The starting design is a 73-residue minibinder that lays two helices against a largely helical face of a DUF4376 domain-containing protein from Bacillaceae. All structures and binding effects here come from computed models of the complex, not from measurements.

Target sequence: MQKIVTFNKDNEVASVIENVISVTPYLEYVEYVSEDGIGKLEGFENGYIIVDQSIDPSTIPYEEVIEFAKQLKIKELSEECNAKILEGFEYNGDYFDFDYKDQTNFYQQLALLLVDPTIEEVSWKTRNNGIKTFTRDEFIAICKAAEAHKKSKMTKYWFLRDQIINTQYDSISELKSIHFE

Starting binder: DDREEAYEIIFFLLDGLIDLADMASDASSSDDDDFFDFDSDDDFDDDGIWAILDIVLIAMERLEEEEEEEERR

Here is the predicted structure of the unmutated complex.
Amino acid sequence: MQKIVTFNKDNEVASVIENVISVTPYLEYVEYVSEDGIGKLEGFENGYIIVDQSIDPSTIPYEEVIEFAKQLKIKELSEECNAKILEGFEYNGDYFDFDYKDQTNFYQQLALLLVDPTIEEVSWKTRNNGIKTFTRDEFIAICKAAEAHKKSKMTKYWFLRDQIINTQYDSISELKSIHFE
Amino acid sequence: DDREEAYEIIFFLLDGLIDLADMASDASSSDDDDFFDFDSDDDFDDDGIWAILDIVLIAMERLEEEEEEEERR
């Protein structure tokens, strides 16, 4: 079992939740299941950390709370990156859906082009222009645009992740000020 | 030519599958996510991924055979 330890504005222990079975941690709040039931903590001033039940909260260096907050921020940015990728992309006036199933369908169609040179055209649903027929070369260009869309978001995420990892922060509020876009 | 297009497509497929696996994984977990094996409620389709990998392997084998044939000429 685990403890959730929160910190006040002076970087001292403010509260402790004991006997925690599972957690869903976020930078701004944490949801948990304990022996006493289901709960949610939010509004803590200088973050929190999750530790093993055996840990004395008074022994926790605040730097570990900052490092835990860095991990939570990196996860938040990763999720924002993925959400932006999943919004879809535009190419030559057509909007393309790009959720997980759409991505799999793109890759499946591209794999068919790879092994069957007799395929010269591909029919594909656009968000704004209905179903269109694209030439083999046009479809490959659409896939390149999909790759560019995805990599632009991933590159932004990796840049922010590296920045967070390599920065010494004095406060949780500095981390909260970092936004994906 | 057609062979360069084939290698380009293979790169996009492999890179796309790696990125898809990374997107599906929990960002708070360790960086050593070893296997792409999800049975979840989201729209992720494991059977589609394995079918793509099989096609890529077939295409790579065909390209290797073509290169060997050209070398024997």

On the binder's first helix, Ile9, Ile10, Phe12 and Leu13 cover a hydrophobic patch formed by target Tyr107, Leu110, Ala111 and Leu114. Binder Glu8, Asp15 and Asp19 pair with target Lys144, Lys150 and Lys151, while binder Leu20 and Met23 lie against target Tyr100. The second helix brings Ile52, Ile55 and Ala59 onto the target stretch from Tyr107 to Val115. This design is the first baseline, and a mutant replaces the baseline only by improving on it.

Q: What does E8Q/L17R/D26P do to the binder?

A: Predicted affinity falls sharply. The mutant cannot be placed reliably, so its contacts are unknown. Gln8 lacks the charge that paired with target Lys144, Arg17 puts a charge where leucine grazed target Tyr107, and Pro26 may disturb the helix. Any of these could contribute.

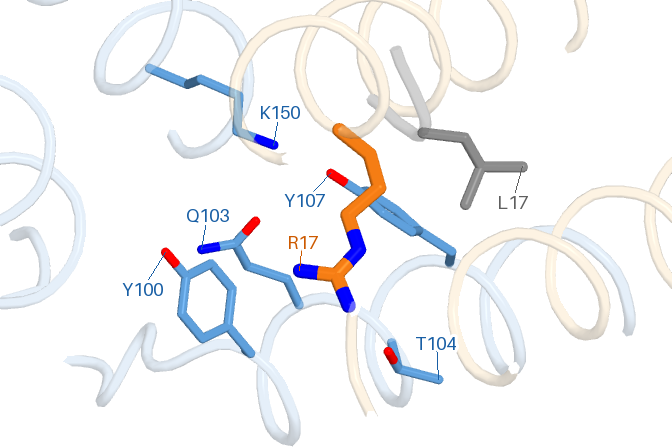
L17R near target Tyr100, Gln103 and Tyr107, with the old side chain gray, the new one orange and target residues blue. Throughout, dashed lines are the polar contacts of just the one model drawn; the description keeps to bonds found in a majority of the models.

Q: How does L13Q/L20S/D26E fare?

A: It is expected to hurt badly, and no dependable binding mode emerges. Binder Leu13 sat against target Tyr107, Leu110 and Ala111, and binder Leu20 against target Tyr100 and Gln103. Making both polar plausibly removes much of the helix's hydrophobic grip.

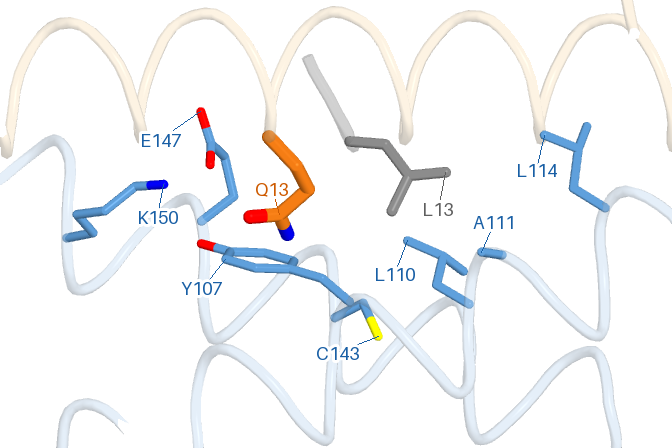
L13Q, overlaid on the baseline pose, with target Tyr107, Leu110 and Ala111.

Q: What follows from E8I/I9F/D43L?

A: Predicted affinity falls steeply, and the binder's placement becomes uncertain. Ile8 cannot form the salt bridge to target Lys144, and Phe9 may be too bulky where isoleucine met target Leu110 and Leu114. The mutation of binder Asp43, which touched target Lys101, cannot be separated from these.

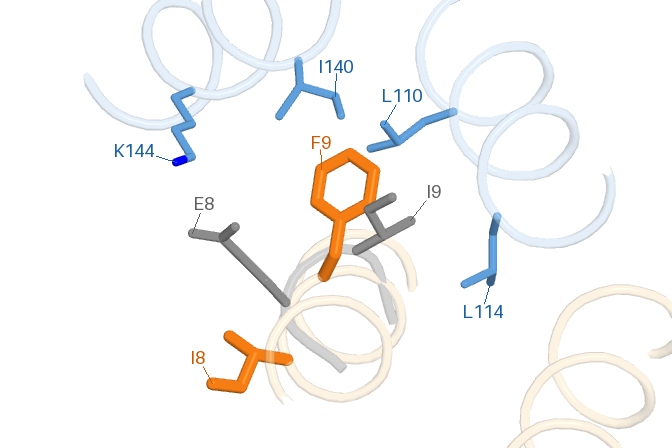
I9F and E8I, overlaid on the baseline pose, with target Leu110, Leu114 and Lys144.

Q: Does E8S/I9Y/A59S help or hurt?

A: It is expected to reduce affinity greatly. Again the binder loses its acid at position 8 and gains a ring at position 9, while Ser59 adds a hydroxyl where alanine met target Leu114. Without a trustworthy structure, these remain possible causes only.

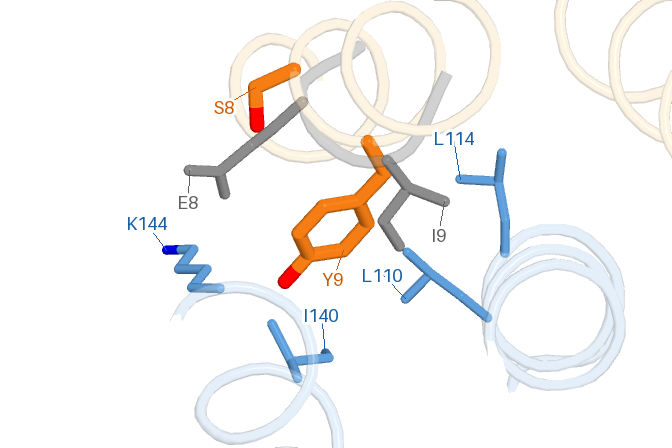
I9Y and E8S beside target Leu110, Leu114, Ile140 and Lys144.

Q: What is the effect of I10T/L20F/A27G?

A: A large fall in predicted affinity, with no settled pose. Thr10 is more polar than the isoleucine that touched target Leu114, Phe20 may fit poorly beside target Tyr100 and Gln103, and Gly27 could loosen the helix.

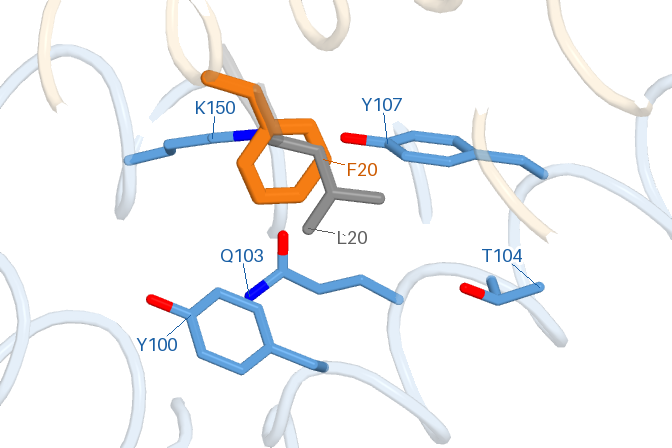
L20F among target Tyr100, Gln103, Thr104 and Tyr107.

Q: What does G48K do?

A: Predicted affinity rises, and this mutant becomes the baseline. Gly48, on the binder's second helix, only brushed target Gln108. Lysine lies along target Thr104 and Gln108 and hydrogen-bonds to Asn105. Its long hydrocarbon stem and terminal amine seem well suited to a polar surface that glycine left uncovered.

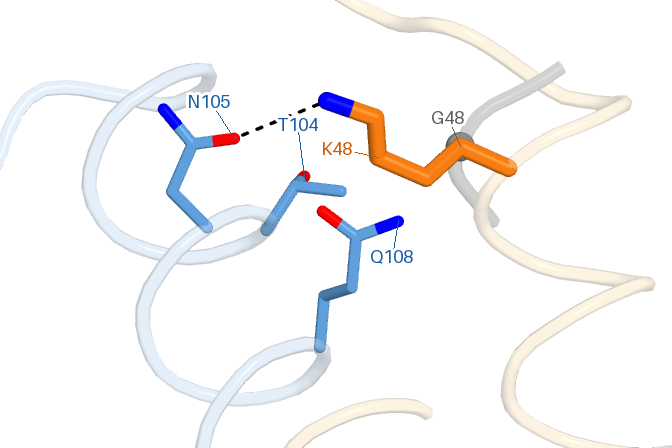
G48K with target Thr104, Asn105 and Gln108.

Q: How does I9G/F12L/A27L compare with this baseline?

A: It is expected to hurt severely, and the complex cannot be modelled with confidence. Gly9 has no side chain to offer target Leu110 and Leu114 and is a poor helix former. That could suffice, but the mutant also replaces binder Phe12, beside target Lys144, and binder Ala27, at the edge of target Tyr100.

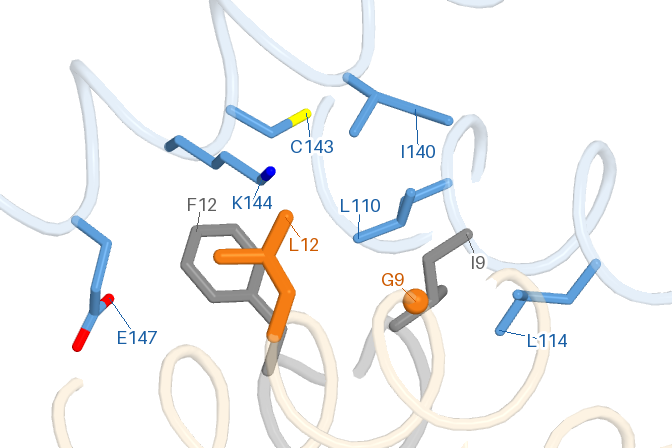
F12L and I9G with target Leu110, Leu114 and Lys144.

Q: What about E5Y/K48E/I55V?

A: Predicted affinity falls. Binder Glu48 still touches target Thr104 but loses Gln108 and the hydrogen bond to Asn105, consistent with lysine's reach and amine being useful. Binder Tyr5 gains a hydrogen bond to target Asp137 and contact with Ile140, and binder Val55 keeps the partners isoleucine had. K48E is thus the likeliest cause, though it is not isolated.

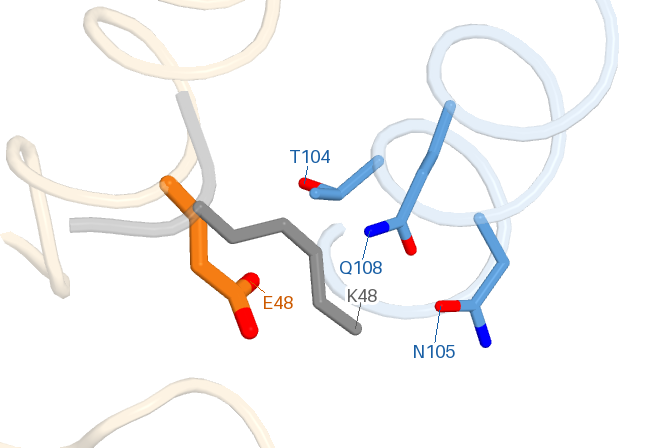
K48E with target Thr104, Asn105 and Gln108.

Q: What happens with G16P/L20A/I55S?

A: These mutations are expected to reduce affinity strongly, and they leave no reliable pose. Pro16 probably distorts the middle of the first helix. Ala20 offers less surface to target Tyr100 and Gln103, and Ser55 is polar where isoleucine covered target Ala111 and Val115.

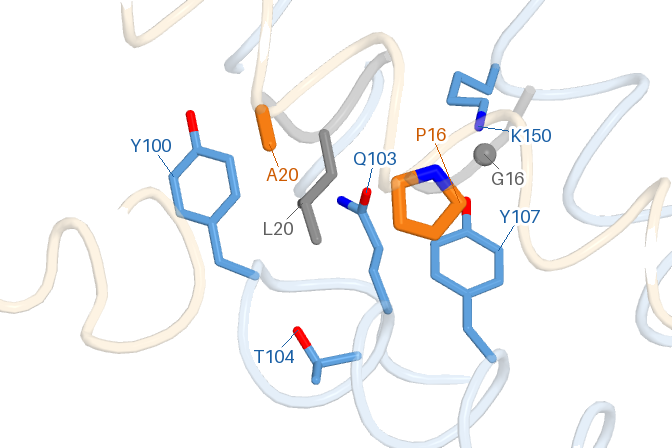
L20A and G16P, overlaid on the baseline pose, with target Tyr100, Gln103, Tyr107 and Lys150.

Q: What does D26E do on its own?

A: Predicted affinity is about unchanged, so the baseline stays. Binder Asp26 hydrogen-bonds to target Ser78, and the longer glutamate also reaches target Asn82. A peripheral hydrogen bond may be worth little because water competes for the same groups.

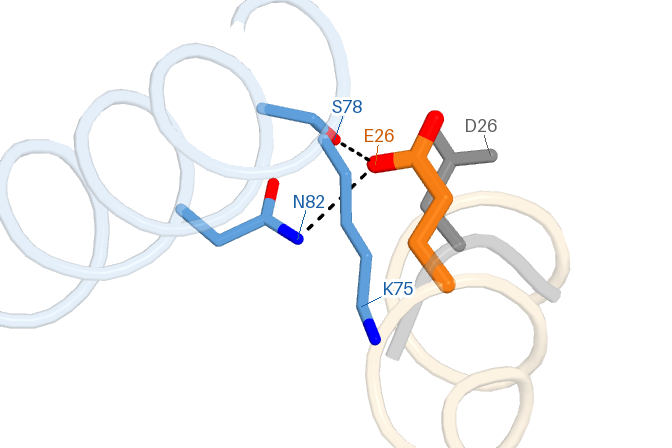
D26E near target Lys75, Ser78 and Asn82.

Q: And S30L?

A: Predicted affinity holds roughly steady, and the baseline is kept. Ser30, in a binder loop, only skimmed target Pro25, and leucine finds no lasting partner. Added hydrophobic surface presumably gains nothing unless it is buried.

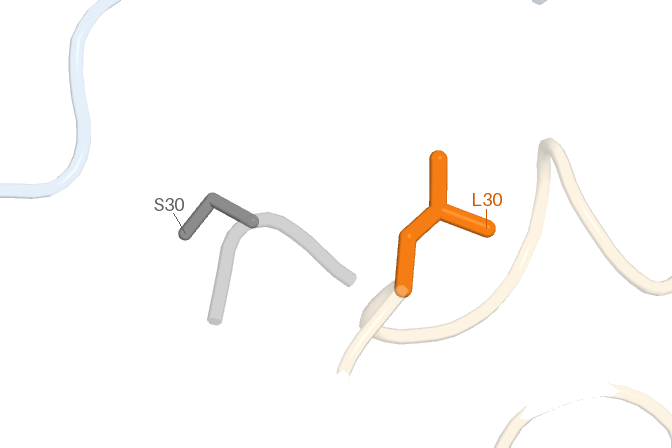
S30L, with the old binder overlaid on the new pose and no target residue near enough to draw.

Q: What comes of I10V/F12I/M23S?

A: Predicted affinity rises sharply, giving a new baseline. In the previous baseline, binder Phe12 rested on target Lys144, whereas Ile12 also engages target Leu110 and Glu147. Nearby, binder Ile9 gains target Ile140, and binder Asp15 forms a salt bridge with target Lys150. Binder Asp19 no longer sits close to the like charge of target Glu147, though it loses target Lys151 and Met154.

Val10 keeps the contact with target Leu114, while Ser23 retains target Tyr100 but gives up Asn82, Ile85 and Leu86. Isoleucine at position 12 may let the helix seat better, but the gain belongs to the three mutations together.

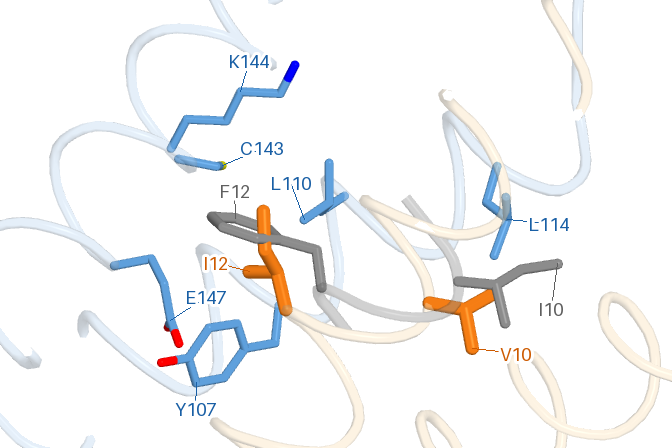
F12I and I10V with target Leu110, Leu114, Lys144 and Glu147.

Q: How does D26E/S30L/I55L fare?

A: It is expected to enhance affinity, and all three mutations enter the baseline. Binder Leu55 keeps target Ala111 and Val115 and adds Leu112, although binder Val10 eases away from target Leu114. Neither Glu26 nor Leu30 holds a steady contact, and each was neutral alone on the previous baseline. That points to I55L, whose branch farther from the backbone may reach more of the hydrophobic patch.

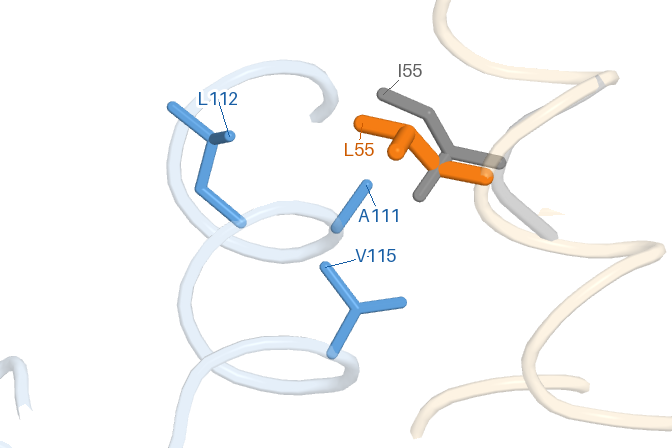
I55L with target Ala111, Leu112 and Val115.

Q: What is the result of D2R/V10I/I12L?

A: Predicted affinity falls. Binder Arg2 gains a salt bridge to target Glu120 and a hydrogen bond to the backbone of Pro117, but also sits against positively charged target Arg136. Ile10 regains target Leu114, and Leu12 has the same neighbors as isoleucine. Elsewhere, binder Asp15, Leu20 and Leu55 lose target Lys150, Thr104 and Leu112, respectively, so the new contacts may come with a poorer overall fit.

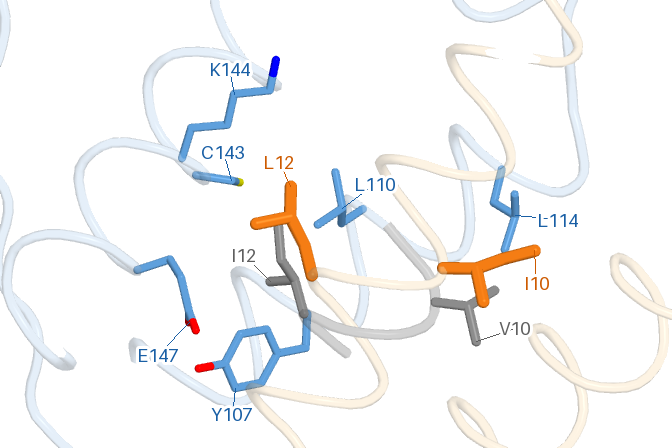
I12L and V10I with target Leu110, Leu114, Lys144 and Glu147.

Q: What does I12L do alone?

A: It is expected to reduce affinity greatly. Leucine still meets target Leu110, Lys144 and Glu147, so its own contacts do not explain the drop. Farther away, binder Leu55 loses target Leu112 and binder Arg62 loses a hydrogen bond to the backbone of target Val115, while other contacts appear along the first helix. Side-chain shape at position 12 may therefore influence how both helices sit. Since D2R/V10I/I12L suffers less, D2R and V10I together appear to offset part of the cost.

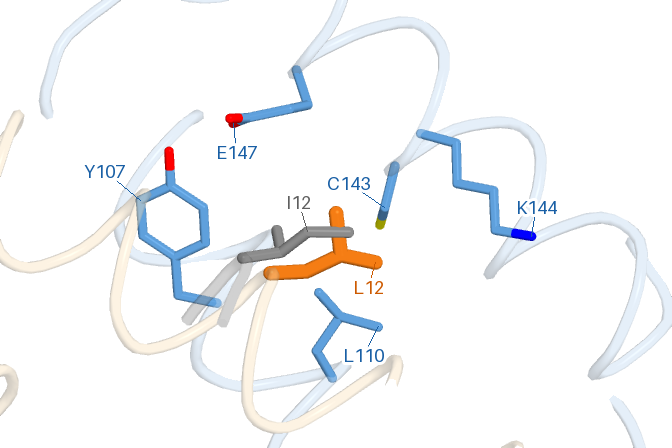
I12L with target Leu110, Lys144 and Glu147.

The best design overall is the baseline reached with D26E/S30L/I55L. It carries I10V/F12I/M23S/D26E/S30L/G48K/I55L relative to the start, with a confidently modelled interface and much higher predicted affinity.

Final binder: DDREEAYEIVFILLDGLIDLADSASEASSLDDDDFFDFDSDDDFDDDKIWAILDLVLIAMERLEEEEEEEERR

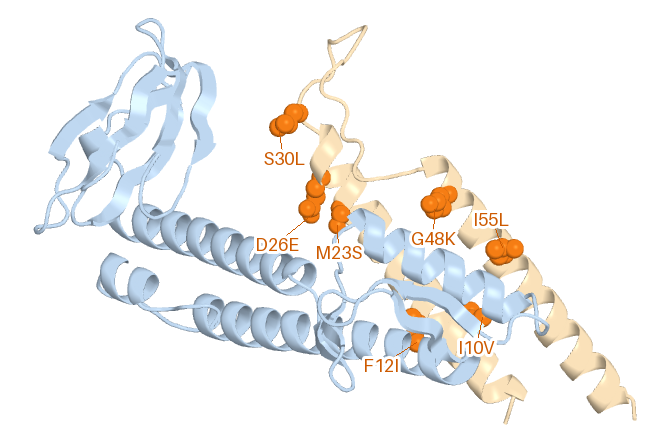
The final complex, with the target pale blue, the binder pale orange and side chains that differ from the start as orange spheres.

Against this target, the predictions favor an aliphatic core: binder Ile9, Ile12 and Leu13 around target Leu110, binder Leu20 and Ile52 by target Thr104 and Tyr107, and binder Leu55 across target Ala111, Leu112 and Val115. Shape matters most clearly at position 12, where isoleucine is strongly preferred to leucine. Around the core, they favor lysine at binder position 48, reaching target Asn105, and the best design keeps acids at 8, 15 and 19 facing target Lys144, Lys150 and Lys151. Binder position 23 can be small, and the mutations D26E and S30L matter little on their own.

On the less certain evidence of combined mutations, the predictions argue against polar residues in the core, aromatic or very small residues at 9 and 20, loss of the acid at 8, an acid at 48, and proline within the first helix.